# Designing a minibinder for the flagellar accessory protein FlaH

The surface this binder covers on FlaH, a flagellar accessory protein from TACK group archaea, is built mainly from a helix, a neighboring strand and the loops around them. Aromatic and aliphatic side chains fill the middle, and charged ones line the rim. Every structure and outcome here is computed, by evaluating the interface of a predicted complex, and none is measured.

Target: MKSERRVDDVLKEGSGVLSTSQDKESSVLKFENPELDRRIGGLPIPSLTLIEGPNDSGKSILTQQIAYGALVNGFNVLFITTEDTCRGLLSHMEGLNWKVTDYFIQGKFKITPLNTAGMKWNSEISRYYLFALTNFIKRKSKVNLVIIDSLTHLVTHAEPNDVLDFFSACRYLVDTQKITSIITIHPYALNQELMIRVRGFCDGHFLLEVRTFRDRTALTLNIAKLRGARQNVSELISFEVSPAFGIKILPFTTARG

Starting binder: MSERARRIVERFARLQRRHPERPFFLGYGVQNVINQIEYAGPAKEEIYEFLEALADVAAKEMS

In silico complex, binder last:
Amino acid sequence: MKSERRVDDVLKEGSGVLSTSQDKESSVLKFENPELDRRIGGLPIPSLTLIEGPNDSGKSILTQQIAYGALVNGFNVLFITTEDTCRGLLSHMEGLNWKVTDYFIQGKFKITPLNTAGMKWNSEISRYYLFALTNFIKRKSKVNLVIIDSLTHLVTHAEPNDVLDFFSACRYLVDTQKITSIITIHPYALNQELMIRVRGFCDGHFLLEVRTFRDRTALTLNIAKLRGARQNVSELISFEVSPAFGIKILPFTTARG
Amino acid sequence: MSERARRIVERFARLQRRHPERPFFLGYGVQNVINQIEYAGPAKEEIYEFLEALADVAAKEMS
């Protein structure tokens, strides 16, 4: 296990100062949503985070919130989507009042639409796509944040070792190129044994669920893991998606889990 | 179709001719992604780069 995180502080100075202090400061990526920022504090950067949830659980919306926050804070974002067209993604984000079109025109928001609807996936095609995705990301030398929404189709039929190699490559890119990476996935895509191993590569693991109570649909976010965060509590946050306001936190989101 | 798109299509066509038993690789997935180029605006560069990476991988794995 090589997650000797950031002990490069003192030992890498090459002699001189026996100080440990300032190298332990961590940077975070704020969501630019006041309630999320207050409850979570932001995503540690650089980091690898897995967002897991079924259809309509808010996976795409959460990645869009993160992309918006990153762009506002001066990040260059590569957004790889199997869920929408480029126009669809931009229109949807603008409709949630996330004004990102200028970033897209300027090249700060790079969108890679991979609409593979109708593909007949098998393990060979999955392997090729995962390798291509790795090489594609690696060649992006000016990107601070990579979002993959969603990895589901690319891995559902993949061999386990190809999946593990992909996440290992993502881990390597986070550590060596300082690229924060966010990957969404449906729970059915990986069996439990493989998912446990995949989580081992990740600094963050967010679990999204759909909850229907009477006539209301609410979404819940459970932060199962977030290494390097100031808040070390597993929080259960309830929210809904409002067409004009994006993510709206519900008043009882900090109730005990 | 742009010259870059034509070169990508030819790369996959060459691979298909060498490996006729694998027609689905060049079929629906790659063509779907190529078809998005004309409607992608600035995003077309990302699509080209991904398809070139995919062609590179396919060439190595099928050789």

The 63-residue binder lays its fourth helix across this surface, with F50, L54 and V57 against a patch that includes target Y128, Y129 and A132. Each variant is built from and compared with the best design so far, called the template.

## The two ends of helix 4

E46→Q, early in binder helix 4, leaves predicted binding about the same. Both side chains lie along target K110, I111 and T112, and the salt bridge to target K140 becomes a hydrogen bond. A neutral polar partner apparently serves this lysine about as well as a charged one. The starting design remains the template.

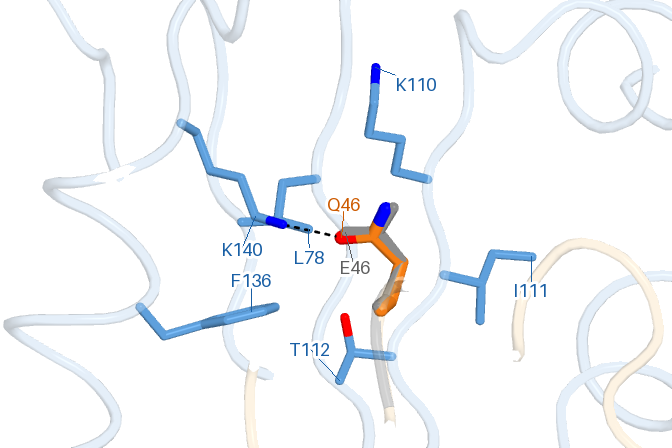
Binder E46→Q beside target K110, I111, T112 and K140, with the old side chain in gray, the new one in orange and target residues in blue. These views use one predicted model apiece and draw its polar contacts as dashes; the text counts only contacts that most of the models share.

At the other end of the helix, E61→H also makes no appreciable difference in silico and is not kept. Histidine gives up the salt bridge to target R127, stays against target Y128 and adds contact with target F131. The new ring contact may offset the lost charge pair.

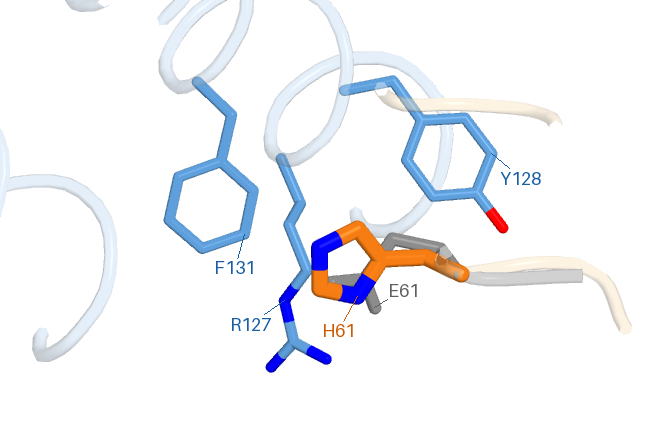
Binder E61→H with target R127, Y128 and F131.

## The binder's loops

Y28→W/E46→Q/M62→L is a predicted gain and becomes the template. In the loop after binder helix 2, tyrosine only grazes target G118 and M119, whereas tryptophan rests against target E124, I125 and Y128 and hydrogen-bonds through its backbone to target Y129. Binder Q46 again bonds to target K140, and L62 touches target Y128 as methionine does. Elsewhere, binder A53 reaches target F136, while binder F25 leaves Y128.

The larger indole is a plausible source of the gain, since E46→Q is neutral alone, but this variant cannot separate the three substitutions.

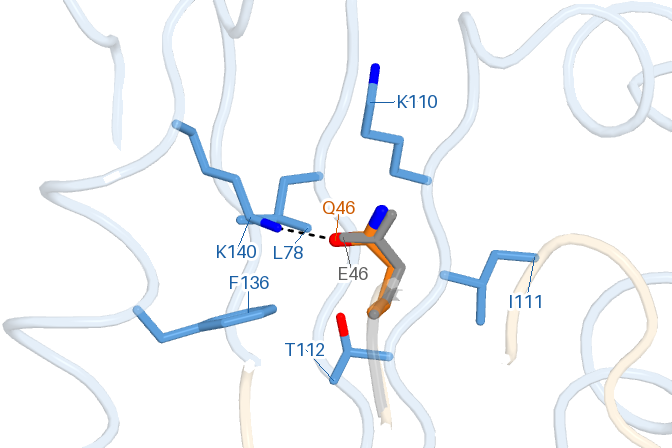
Binder E46→Q, one of this variant's substitutions, among target K110, T112, F136 and K140.

P42→D, in the loop leading into binder helix 4, is predicted to bind more tightly and is carried forward. Aspartate keeps proline's contact with target F104 and adds a salt bridge to target R87, which suggests that an acid suits this part of the rim.

Distant contacts shift too and may contribute. Binder R22 hydrogen-bonds to target Y128, and binder P23 meets target N122 and E124. Binder W28 leaves E124 and Y128, and in the new template it sits against target M119, I125 and Y129.

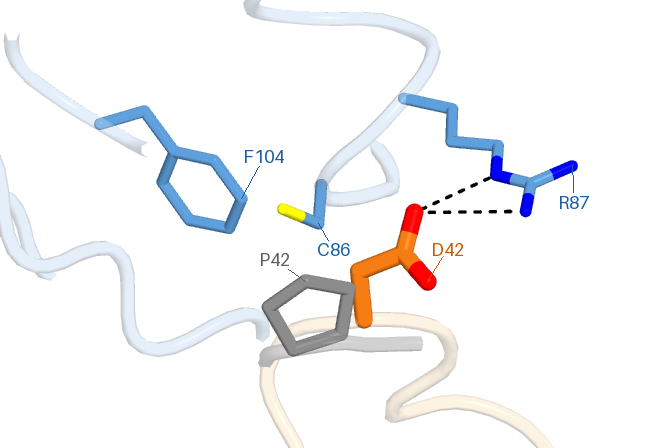
Binder P42→D near target C86, R87 and F104, with the old binder superimposed on the new pose.

## Helix 3 and the edge of helix 4

Q36→M/Y39→L/D56→M produces a large predicted loss and is discarded. In the template, Q36 of binder helix 3 hydrogen-bonds to the target backbone at P113 and N115, and nearby Y39 does so at target D84. On helix 4, D56 pairs with target R139. The hydrophobic replacements cannot reproduce these bonds, which may explain the loss. However, the variant cannot be placed reliably on the target, so its contacts are unknown.

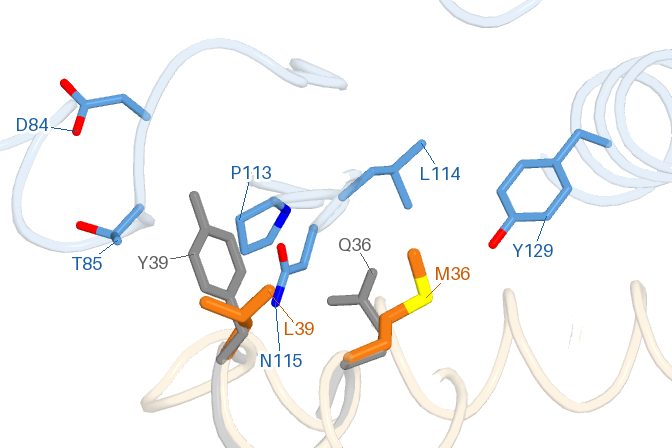
Binder Q36→M and Y39→L near target D84, P113 and N115, with the variant superimposed on the template's pose.

With Q36→Y, the calculation shows no real change, and the template keeps glutamine. Tyrosine retains the bond to the backbone of target N115, loses the one to P113, and reaches target M119 and Y129, hydrogen-bonding to the latter. Other contacts disappear, including binder W28 with target M119 and the backbone bond between binder G27 and target K120. The gains and losses may simply cancel.

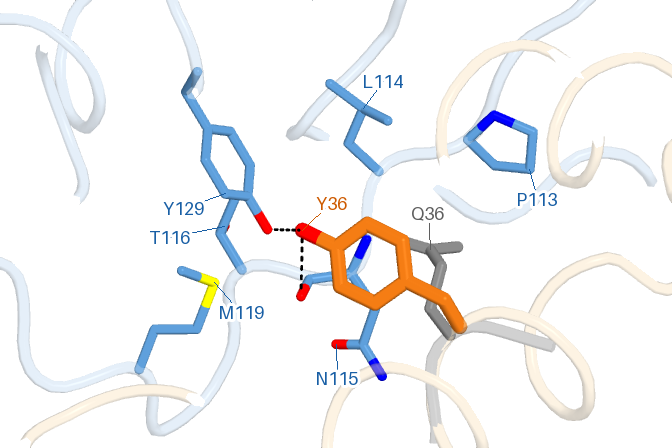
Binder Q36→Y with target P113, N115, M119 and Y129.

D56→N comes out about level with the template and is not adopted. Asparagine makes no steady target contact, so the salt bridge to target R139 is gone, and binder A53 also loses touch with target F136. This rim charge pair seems dispensable, perhaps because water competes well for exposed charges.

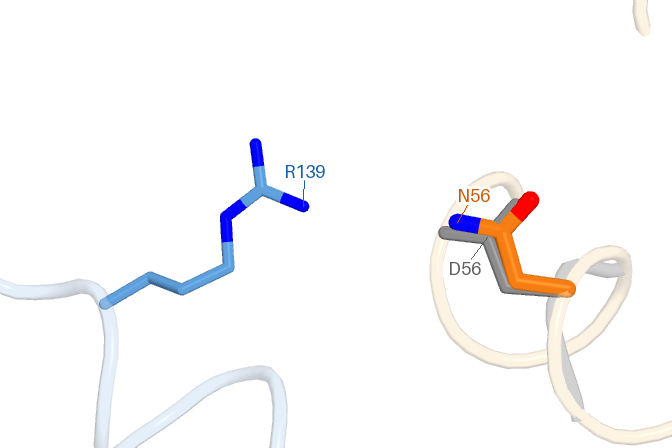
Binder D56→N and target R139.

Y39→F is likewise neutral in silico, so tyrosine stays. Without the hydroxyl there is no bond to the backbone of target D84. The ring still lies against target T85, P113 and N115, though no longer L114. That hydrogen bond appears to add little by itself.

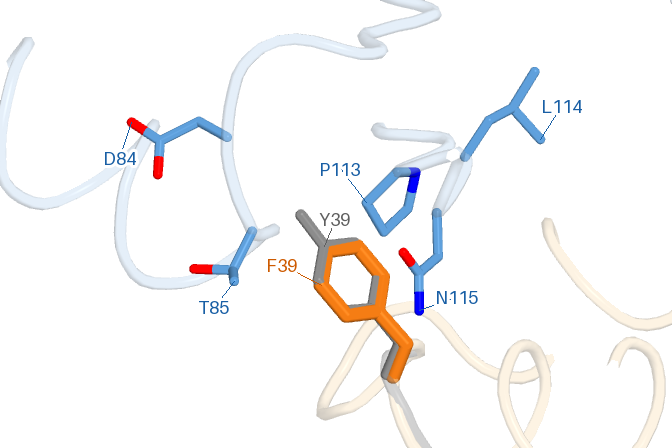
Binder Y39→F with target D84, T85, P113 and N115.

## Around helix 2 and across the binding face

G27→D/I47→R/E61→H is strongly disfavored by the calculation and is dropped. In binder helix 2, D27 still touches target K120 but lacks glycine's backbone-to-backbone bond with it. On helix 4, R47 keeps target P113 but loses T112, and H61 again trades target R127 for F131. Binder Q46 gains a bond to T112, while binder Q36 loses its bond to P113 and binder D42 leaves target F104.

Because E61→H is neutral alone, suspicion falls on the other two substitutions. Glycine may permit a close backbone approach, and arginine brings a charge to a site that held a hydrophobic side chain.

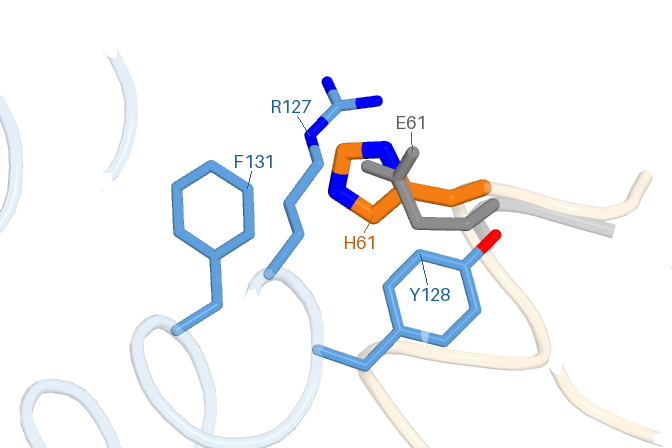
The binder's E61→H substitution in this variant, beside target R127, Y128 and F131.

W28→L/A40→L/D56→Y is predicted to bind far more weakly, and the template stands. Leucine at 28 makes no lasting contact where tryptophan covers target M119, I125 and Y129. On helix 3, A40 only brushes target C86 and P113, and L40 finds no steady partner. Y56 exchanges the salt bridge to target R139 for contact with target N135. Binder P23 and F24 also lose their backbone bonds to target N122 and E124. Removing the indole is a likely cause, though it is not tested alone.

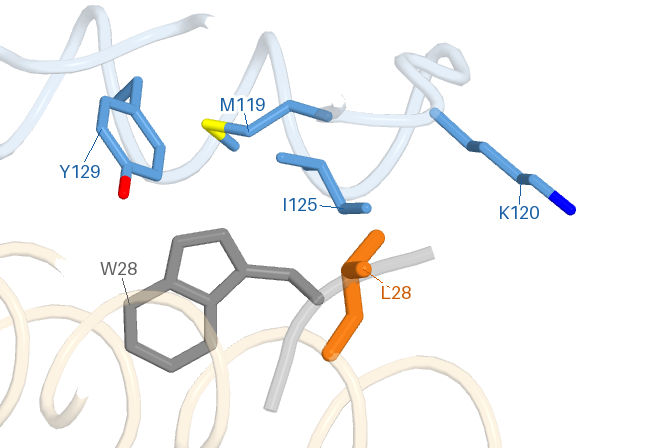
Binder W28→L with target M119, K120, I125 and Y129.

R22→L/G27→Y/E61→L underperforms badly in silico and is set aside. The leucines, in the loop before helix 2 and at the end of helix 4, both touch target Y128. They cannot form R22's salt bridge to target E124, its hydrogen bond to Y128, or E61's salt bridge to target R127. Y27 has no steady contact, and the backbone bonds from binder positions 23, 24 and 27 all vanish. Binder P23 and L26 gain contacts around Y128, but these apparently cannot replace the polar network.

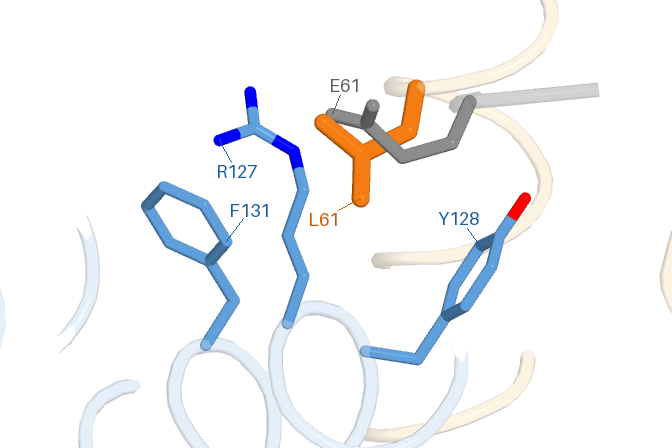
Binder E61→L with target R127, Y128 and F131.

F24→L/E49→D/E61→L is predicted to diminish binding and is not kept. In helix 2, F24 contacts target E124, I125 and Y128 and bonds to E124 through its backbone, while leucine retains only Y128. On helix 4, D49 preserves the contact with target F136 and the salt bridge to target K140. L61 lies against target R127, Y128 and F131 without a charge pair. Binder R22, P23 and G27 each lose a hydrogen bond, so a loosened helix 2 region is a reasonable inference, although no single substitution can be blamed.

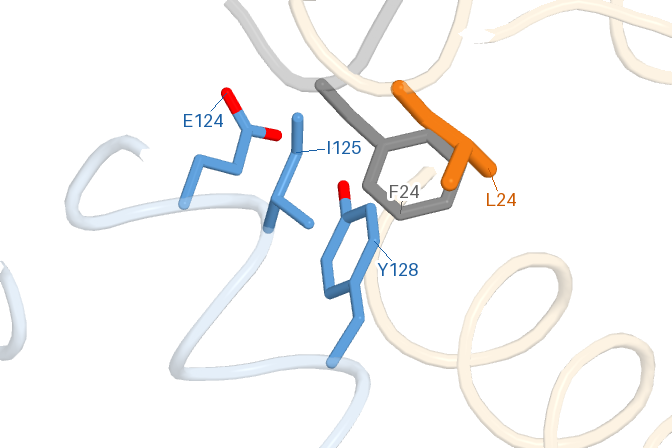
Binder F24→L with target E124, I125 and Y128.

## Along the target's strand

Y39→Q has no clear effect on predicted binding, leaving the template as it is. Glutamine replaces the ring's contacts and its bond to target D84 with a hydrogen bond to target N115, and binder I47 slips off target T112. Position 39 therefore seems not to require an aromatic ring.

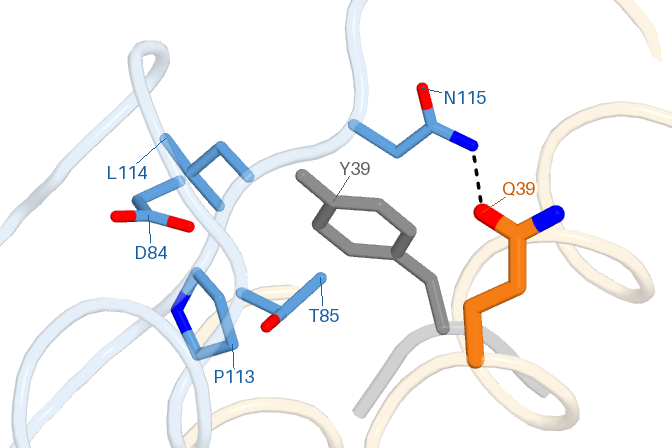
Binder Y39→Q with target D84, T85, P113 and N115.

A large predicted loss follows from A43→F/E49→D/L62→K, which is rejected. In the loop before helix 4, alanine touches target C86 and P113, whereas phenylalanine touches C86, R87 and F104. D49 again keeps glutamate's partners, and K62 loses leucine's contact with target Y128. Binder R22 also loses its bonds to target E124 and Y128, and binder G27 its bond to target K120. Bulk at 43 might shift the binder, or lysine might release the helix end, but the contacts do not settle which.

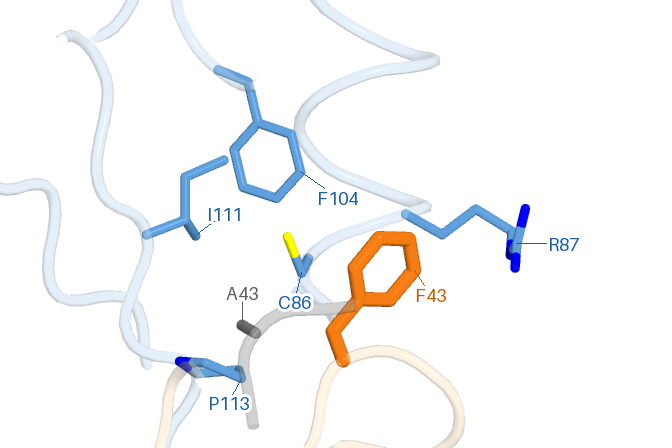
Binder A43→F with target C86, R87, F104 and P113.

Q46→L alone is predicted to weaken binding sharply, so glutamine stays. Leucine touches target K110, T112, F136 and K140, but it loses I111 and cannot hydrogen-bond to K140. Binder I47 leaves T112, and binder R22 loses its bond to target Y128. Since glutamate and glutamine perform alike here, the likely requirement is a polar group that can partner the lysine.

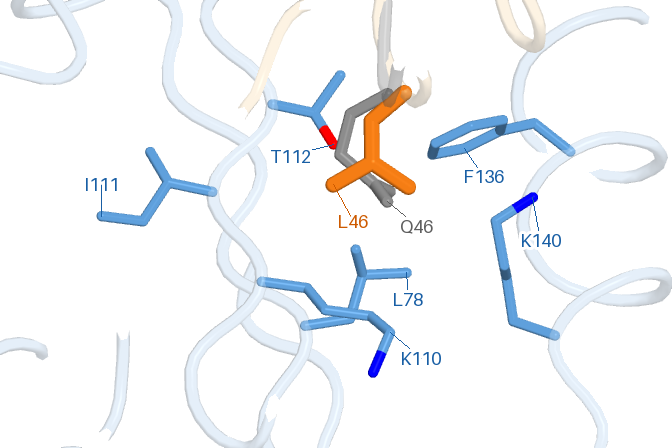
Binder Q46→L with target K110, I111, T112, F136 and K140.

## The interface as a whole

The best design is Y28→W/P42→D/E46→Q/M62→L, which is predicted to bind far more tightly than the starting binder.

Final binder: MSERARRIVERFARLQRRHPERPFFLGWGVQNVINQIEYAGDAKEQIYEFLEALADVAAKELS

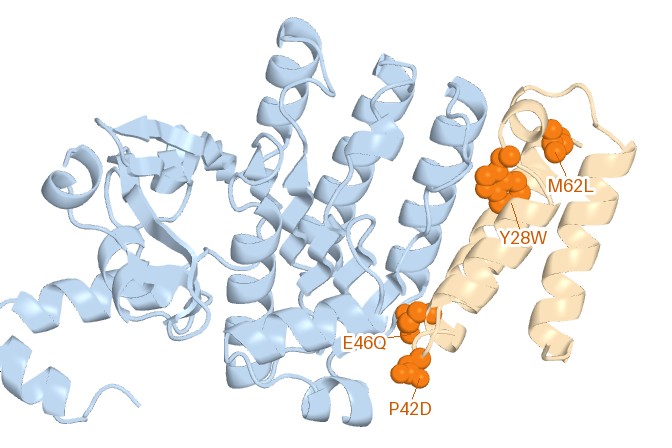
The final complex, with FlaH in pale blue, the binder in pale orange and the side chains that differ from the start as orange spheres.

The predictions favor a hydrophobic center with well-matched polar groups around it. Binder F50, L54 and V57 cover the target helix, although their importance is inferred from contacts because they are never varied. The clearest single-substitution evidence favors aspartate at binder position 42, facing target R87, and glutamine or glutamate at 46, facing target K140.

Less directly, the combined variants favor large aromatics at binder positions 24 and 28, arginine at 22, glycine at 27, a small residue at 43 and hydrophobic side chains at 47 and 62. Changed one at a time, position 36 tolerates tyrosine, 39 phenylalanine or glutamine, 56 asparagine and 61 histidine. The calculations argue against leucine at 46, against replacing several polar contacts with hydrophobic ones at once, and against combinations that break the backbone hydrogen bonds from binder helix 2 to target K120, N122 and E124.